Scientist: An aspartate with an arginine close by on either side marks this site on the large polyvalent protein associated domain-containing protein from Eubacteriales. The target sequence is: MERKYFIPVVNRVYTNRNDRQYRCTGVVESSRPWETVAYFTRLSDGWSLTAHGPQIYEDGTIEWNYSTGGHWPQ

The starting antibody Fv, numbered sequentially along each chain, is: VH: EVQLLESGGGLVQPGGSLRLSCAASGFTINYSRATWVRQAPGKGLEWVSSIRLVDGKTYYADSVKGRFTISRDNSKNTLYLQMNSLRAEDTAVYYCAKKFFDFDSGEFVELWGRGTLVTVSS VL: DIQMTQSPSSLSASVGDRVTITCRASQSVGLDLNWYQQKPGKAPKLLIYATDLLESGVPSRFSGSGSGTDFTLTISSLQPEDFATYYCQQTDDSSPTFGQGTKLEIK

Co-folded model of the target and the binder:
């Protein structure tokens, strides 16, 4: 299955390859798509992270190259 | 244009078997999750089974585990539910449901079929 | 399995009323909570996903709120076409269970 870099839409919910749901809460777009940053909050428990190089598959599921800054809500 | 259509329901005696089909049109079912949900007459919705189409991993409600098998045929763009050892409590309308990803809008759309009735009666 | 309990089981309301329906999960489901509308003889229709996001084409009088174990569906001004049964569904795990339903009758 092919994947491509994409720009997540703020407030949109995406499903990752492990069937977990994330809400996009912000995006910092880069002219180099592997450097685009998206902020996600996992719906199951509120874990927030910074996703680097977000990518989307043909079926609309997502992944990213790596994540940083993970934290729980206060 | 996009739709799901269930078929294969009918009247069957306890202990019998049926195979339900869910045919997709206007999109390909070979990606993301697909689900069977049932509803007994006058009752609420009950999740029955799901298949994760990317890797074929299957999941079943405890009430049907060991008796029902979810499967797919990508060449026919069709999801199946094989139901064995049917019991009276399996009497229900069976729906198939699937998210369809619309690339134009960038949104998932949840599609449901119209349902097919299974009656298990002596 | 995570058990979902809706309250009330049924209610009657007048056109224009504000209606609330609640759903409680037996354990935390975070924000993984959907609301469905079902009219007699029809398949369920997704109204709200991820607790508070409206599905495309759903009127803005519908809203959702909550987190963890306690969730609410609100109809801000009831319309005649809102006569239906409403279900919550948790989608947190591999066994996405439904509430028992709430029947809404319009007077």
């Amino acid at each position: 299955m092919e994947r491509k870099y994409f720009i997540p839409v703020v407030n949109r919910v995406y499903t990752n390859r492990n069937d977990r749901q994330y809400r996009c809460t912000g995006v910092v777009e880069s002219s180099r798509p592997w450097e685009t940053v998206a902020y996600f909050t996992r719906l199951s428990d509120g874990w927030s992270l910074t996703a680097h190089g977000p990518q989307i598959y043909e079926d609309g599921t997502i992944e990213w190259n790596y994540s940083t800054g993970g934290h729980w809500p206060q | 244009e996009v739709q799901l259509l269930e078929s294969g329901g009918g009247l069957v005696q306890p202990g019998g078997s049926l195979r339900l089909s869910c045919a997709a049109s206007g999109f390909t079912i070979n990606y993301s999750r697909a689900t069977w949900v049932r509803q007994a007459p006058g009752k609420g919705l009950e999740w029955v089974s799901s298949i994760r189409l990317v890797d074929g991993k299957t999941y079943y409600a405890d009430s049907v585990k060991g008796r029902f098998t979810i499967s797919r045929d990508n060449s026919k763009n069709t999801l199946y539910l094989q139901m064995n050892s049917l019991r009276a409590e399996d009497t229900a309308v069976y729906y198939c449901a699937k998210k369809f990803f619309d690339f134009d809008s960038g949104e998932f759309v949840e599609l449901w079929g119209r349902g097919t009735l299974v009656t298990v009666s002596s | 399995d995570i058990q979902m309990t809706q309250s009330p089981s049924s209610l009657s309301a007048s056109v224009g009323d504000r209606v609330t329906i609640t759903c409680r999960a037996s354990q935390s489901v975070g924000l993984d909570l959907n609301w469905y509308q079902q009219k007699p003889g029809k398949a369920p229709k997704l109204l709200i996903y991820a607790t508070d996001l409206l599905e495309s084409g759903v009127p803005s009088r519908f809203s959702g709120s909550g987190s963890g174990t306690d969730f609410t569906l609100t109809i801000s001004s009831l319309q005649p076409e809102d006569f239906a049964t409403y279900y919550c569904q948790q989608t947190d795990d591999s066994s996405p269970t439904f509430g028992q339903g709430t029947k809404l009758e319009i007077k």

Colleague: All structures and binding effects here are model predictions, not experimental findings.

Scientist: In what direction, if any, would heavy V54F with light P96Y move binding? The start has no reliable pose to show what either residue touches.

Colleague: Upward, by prediction, and this design becomes the parent. Heavy Phe54 in CDR-H2 rests against target Arg17, and light Tyr96 in CDR-L3 hydrogen-bonds to target Asp19. Rings suit arginine's flat surface and hydroxyls suit carboxylates, so either mutation could be responsible.

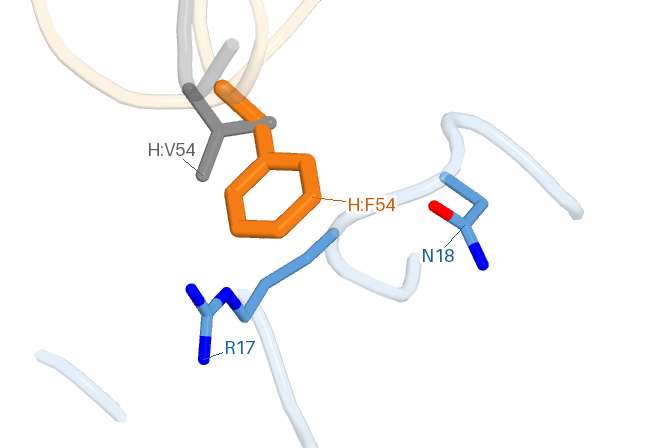
Heavy V54F near target Arg17 and Asn18, with the old side chain gray, the new one orange and target residues blue. Each close-up shows one of several predicted models, with close polar atoms joined by dashes; only those that persist from model to model count as bonds in the text.

Scientist: Light Asp32 in CDR-L1 hydrogen-bonds to target Gln21 and touches Leu43 and Ser44. Is the D32M variant predicted to bind more strongly?

Colleague: No, it appears to bind far more weakly, with no dependable pose. Methionine probably cannot replace the carboxylate's hydrogen bond.

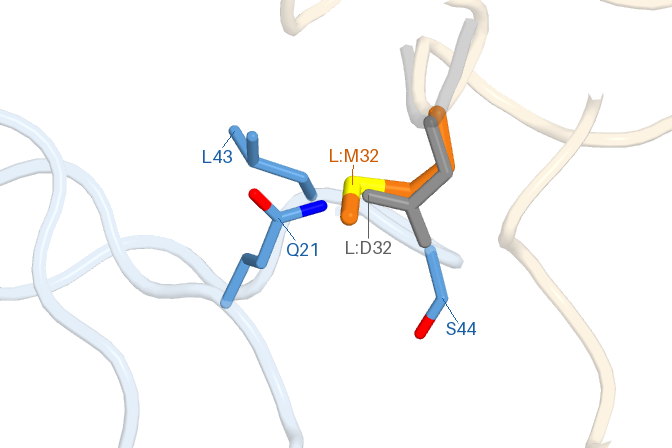
Light D32M overlaid on the parent's pose, beside target Gln21, Leu43 and Ser44.

Scientist: Heavy Tyr31 in CDR-H1 lies against target Met1, Arg17 and Tyr57, with a backbone hydrogen bond to Asp59. Heavy Phe101 in CDR-H3 covers target Ile56, Asp59 and Gly60. Verdict on Y31D with F101M?

Colleague: Strongly detrimental in the prediction, and no clear pose emerges. Losing two rings plausibly removes much of the packing, though their shares are unknown.

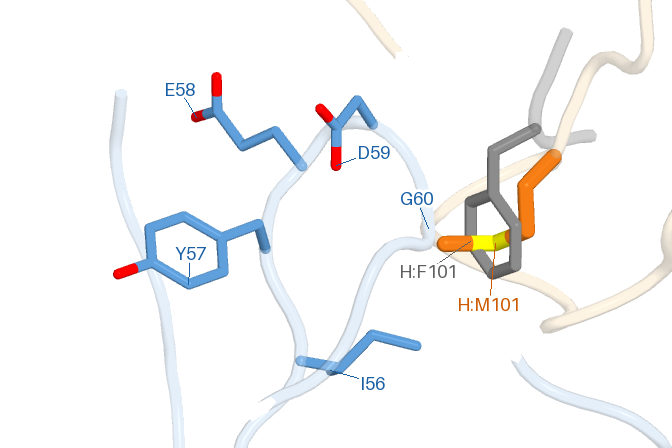
Heavy F101M beside target Ile56, Asp59 and Gly60.

Scientist: Heavy Arg52 in CDR-H2 touches target Asn18, while light Leu31 in CDR-L1 leans on target Leu43, their backbones hydrogen-bonded. Does heavy R52P with light L31Q compromise recognition?

Colleague: Yes, predicted recognition is badly compromised, and the pose is uncertain. Proline may distort its loop, or polar glutamine may suit the target's leucine poorly.

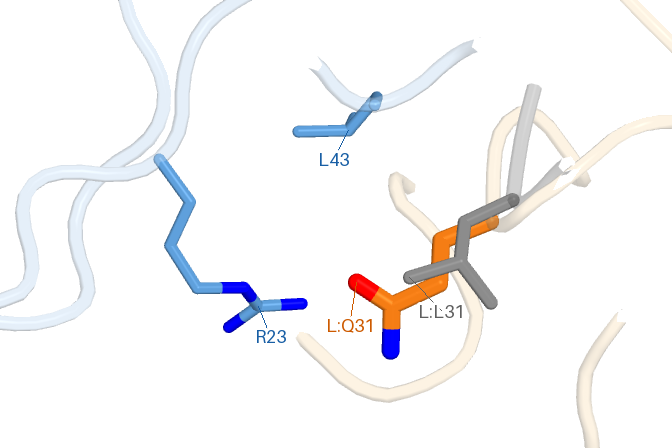
Light L31Q near target Arg23 and Leu43.

Scientist: Heavy Ser105 in CDR-H3 hydrogen-bonds through its backbone to target Arg12, and light Leu53 in CDR-L2 touches target Val13. Will S105G with L53R let the binder engage more strongly?

Colleague: No, it is expected to engage far less strongly, without a settled pose. Glycine may loosen the loop, or the added arginine may be repelled by this arginine-rich face.

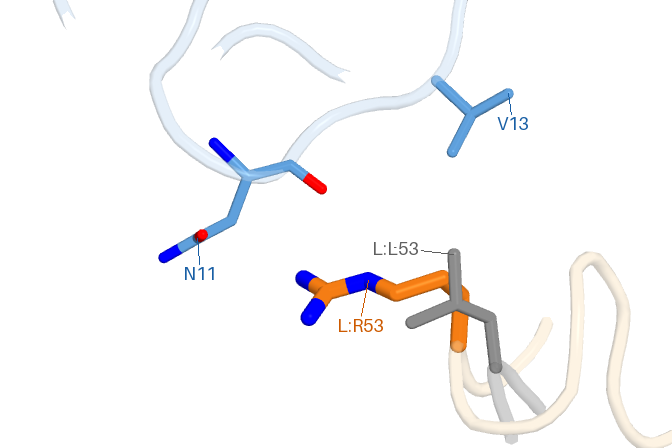
Light L53R near target Asn11 and Val13.

Scientist: Back to the rings against target Arg17 and Ile56: which way, if any, would heavy Y31P with heavy F101D move binding?

Colleague: Sharply downward in the model, with no trustworthy pose. Both rings are again gone, and the new aspartate would face a patch that is hydrophobic and acidic, probably a poor match.

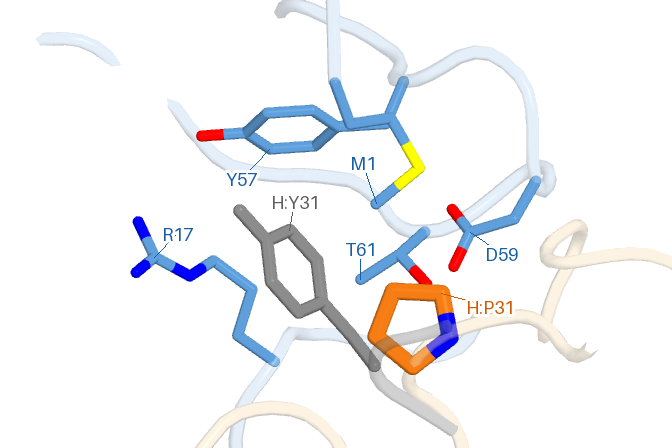
Heavy Y31P overlaid on the parent's pose, near target Met1, Arg17, Tyr57 and Asp59.

Scientist: Light Asp32 and Tyr96 hydrogen-bond to target Gln21 and Asp19, respectively. Is the variant with D32Y and Y96R predicted to bind more strongly?

Colleague: No, it appears to bind more weakly. Arginine could in principle pair with target Asp19, but no reliable pose supports that, and both existing bonds may be disrupted.

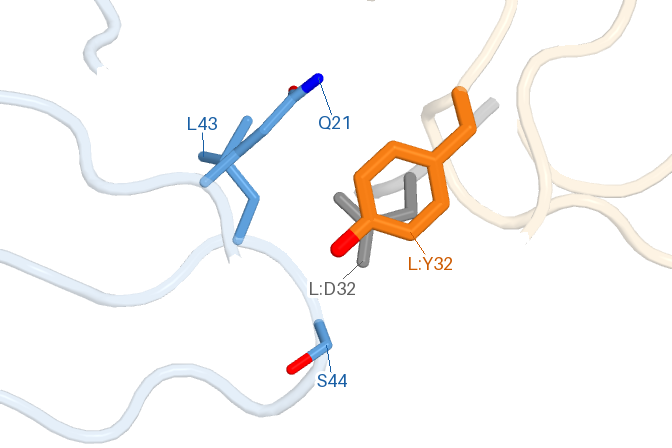
Light D32Y beside target Gln21, Leu43 and Ser44.

Scientist: Verdict on light L53T alone, replacing the leucine against target Val13?

Colleague: Neutral, by prediction, so the parent stays. Light Thr53 hydrogen-bonds to target Arg23 and light Tyr49 takes over target Val13, but heavy Lys99 loses its hydrogen bond to target Thr15. Gains and losses seem to cancel.

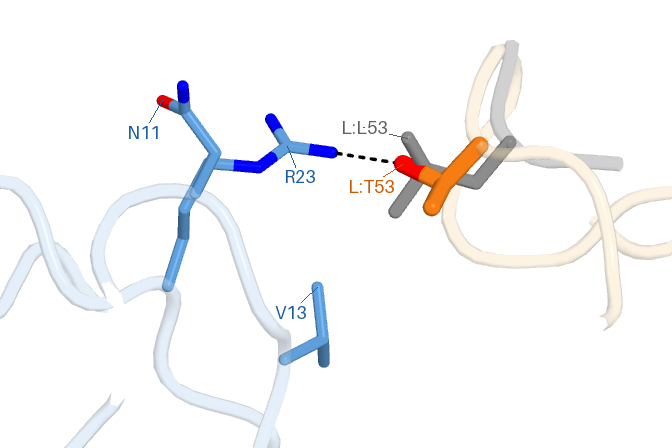
Light L53T near target Asn11, Val13 and Arg23.

Scientist: In CDR-H1, heavy Ile29 makes no steady contact, and heavy Asn30 rests on target Met1 and Asp59. Does I29F with N30G compromise recognition?

Colleague: No, predicted recognition improves, making this the parent. Both new residues only graze target Asp59, and the glycine also brushes target Met1. Heavy Arg33 trades packing against target Asp19 for a backbone hydrogen bond to it. Direct contacts explain little, so the benefit may lie in loop shape.

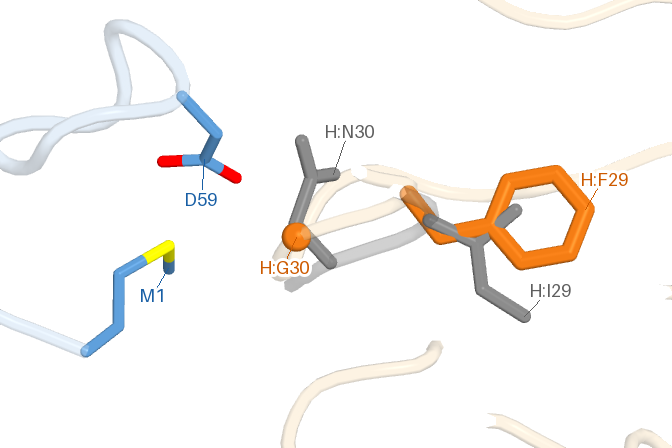
Heavy I29F and N30G near target Met1 and Asp59.

Scientist: Heavy Arg52 touches target Asn18, and heavy Phe101 covers target Ile56, Asp59 and Gly60. Will R52K with F101Y let the binder engage more strongly?

Colleague: No, less strongly, as modelled. Heavy Lys52 forms a salt bridge with target Asp19, and heavy Tyr101 keeps target Ile56 while pairing backbones with Glu58. But the pose shifts, and heavy Tyr31 comes off target Met1, Arg17 and Tyr57, which probably outweighs those gains.

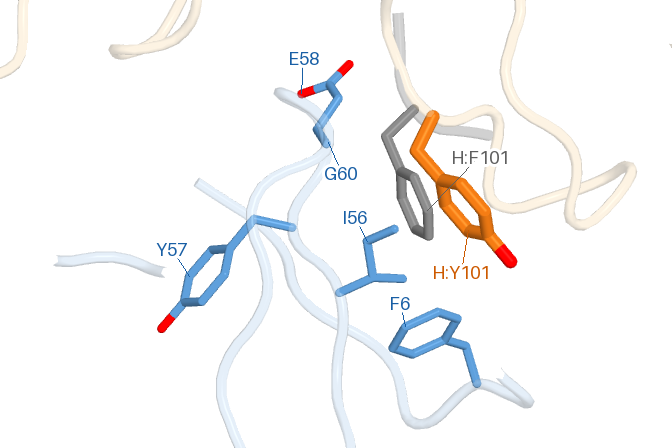
Heavy F101Y near target Ile56, Glu58 and Gly60, with the parent overlaid on the new pose.

Scientist: Light Gly30 in CDR-L1 pairs backbones with target Ser44. In what direction would light G30R, combined with that same heavy F101Y, move binding?

Colleague: Steeply downward, the prediction says. Light Arg30 bonds to the backbone of target Ser44, and heavy Tyr101 meets target Ile56, Glu58 and Gly60. However, heavy Lys99 and Ser105 lose their bonds to target Thr15 and Arg12, suggesting that one or both mutations unsettle CDR-H3.

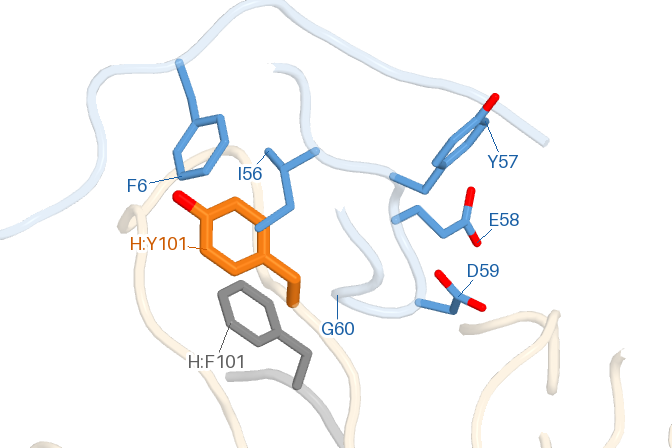
Heavy F101Y beside target Phe6 and Ile56 through Gly60.

Scientist: Heavy Gly106 in CDR-H3 bonds through its backbone to target Arg12, and light Asp52 in CDR-L2 forms a salt bridge with target Arg23. Is the variant with heavy G106T and light D52R predicted to bind more strongly?

Colleague: No, it appears far weaker and cannot be placed with confidence. The charge reversal likely turns attraction into repulsion, and threonine may not fit where glycine does.

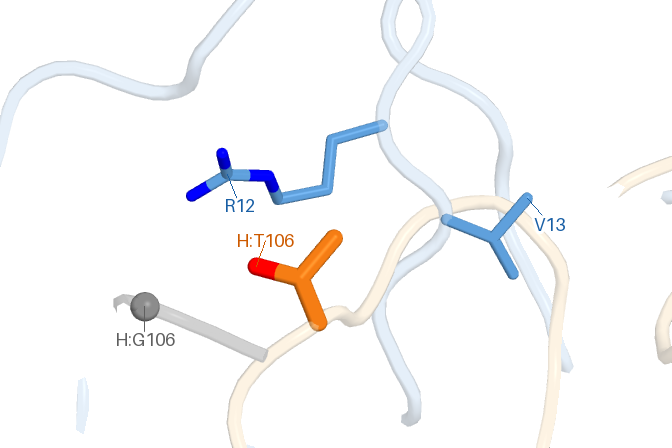
Heavy G106T overlaid on the parent's pose, near target Arg12 and Val13.

Scientist: Heavy Ser32 in CDR-H1 skims target Asp19, Asp59 and Thr61, while light Asp32 bonds to target Gln21. Verdict on heavy S32I with light D32Y?

Colleague: Detrimental, as computed. Heavy Ile32 lies against target Gly60 and Thr61. Light Tyr32 touches target Leu43 and bonds to the Ser44 backbone, but the Gln21 bond is gone. The pose also shifts, drawing heavy Tyr31 off target Met1 and Tyr57, perhaps to accommodate the added bulk.

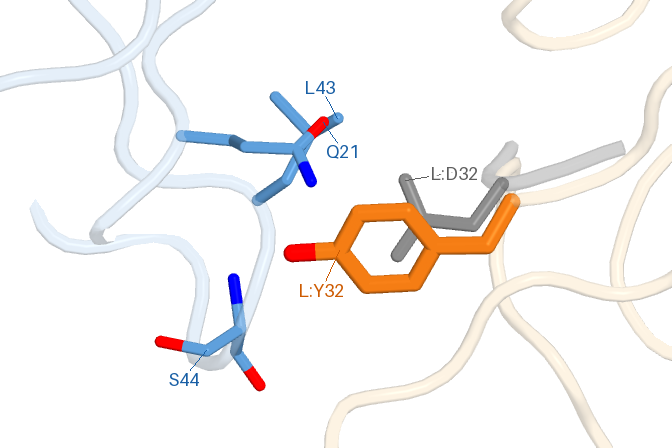
Light D32Y near target Gln21, Leu43 and Ser44, with the parent overlaid on the new pose.

Scientist: Does light G30A alone, at the glycine that pairs backbones with target Ser44, compromise recognition?

Colleague: Yes, predicted recognition is compromised. The alanine only grazes target Ser44, and light Leu31 slips from target Leu43 to Ser44. This loop probably needs a backbone shape that glycine adopts most easily.

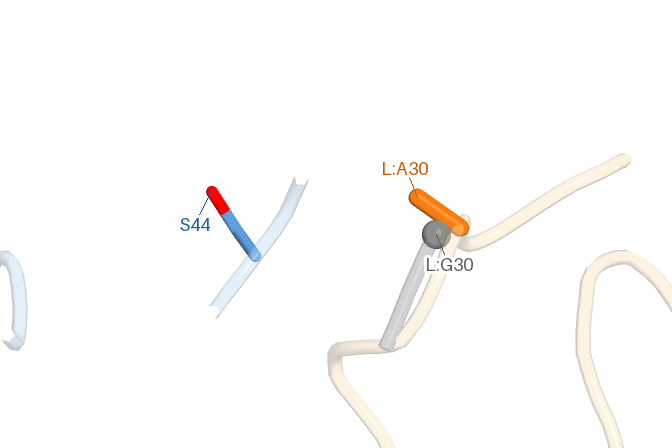
Light G30A near target Ser44, with the parent overlaid on the new pose.

Scientist: Heavy Phe108 in CDR-H3 sits against target Thr15 and Gly60. Will F108Y let the binder engage more strongly?

Colleague: Yes, more strongly in the model, and the mutation is kept. Heavy Tyr108 touches target Tyr14 and Gly60 and hydrogen-bonds to the backbones of target Thr15 and Gly60. The hydroxyl likely adds polar anchoring while the ring continues to pack.

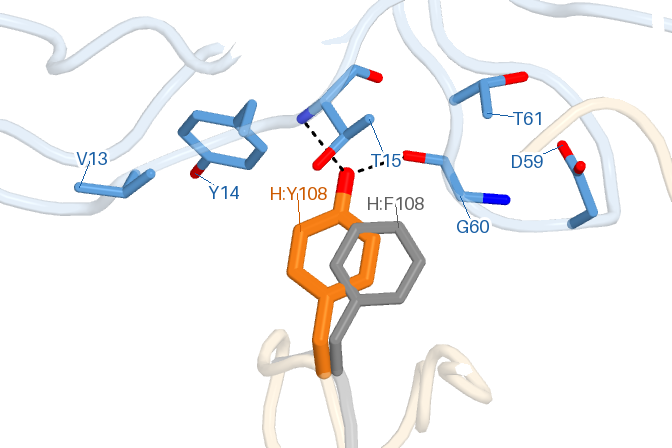
Heavy F108Y among target Tyr14, Thr15 and Gly60.

Scientist: Which design is best overall?

Colleague: The one carrying heavy I29F, N30G, V54F and F108Y with light P96Y. It is predicted to bind far better than the start, with moderate confidence in its interface. Its sequence is: VH: EVQLLESGGGLVQPGGSLRLSCAASGFTFGYSRATWVRQAPGKGLEWVSSIRLFDGKTYYADSVKGRFTISRDNSKNTLYLQMNSLRAEDTAVYYCAKKFFDFDSGEYVELWGRGTLVTVSS VL: DIQMTQSPSSLSASVGDRVTITCRASQSVGLDLNWYQQKPGKAPKLLIYATDLLESGVPSRFSGSGSGTDFTLTISSLQPEDFATYYCQQTDDSSYTFGQGTKLEIK

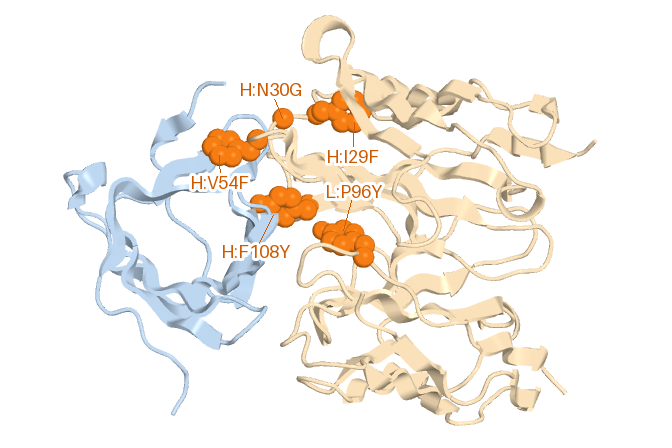
The final complex, with the target pale blue, the binder pale orange and side chains that differ from the start as orange spheres.

Scientist: So what does this target want from a binder?

Colleague: The predictions favor aromatic rings on the heavy chain: Tyr31 and Phe54 around target Arg17, Phe101 and Phe103 on target Ile56, and Tyr108 where its hydroxyl reaches the target backbone. They also favor matched polar partners: heavy Arg33 and light Tyr96 for target Asp19, heavy Glu107 and the neighboring backbone for target Arg12, and light Asp32 for target Gln21. Light Gly30 and Leu31 pair backbones with target Ser44 and Leu43, while heavy Phe29 and Gly30 are favored together at the rim.

They disfavor methionine at light 32 and even alanine at light 30. Designs that replace heavy Tyr31 or Phe101, or put arginine into CDR-L2, also fare worse, although that evidence comes from paired mutations. New contacts appear not to pay when they displace heavy Tyr31.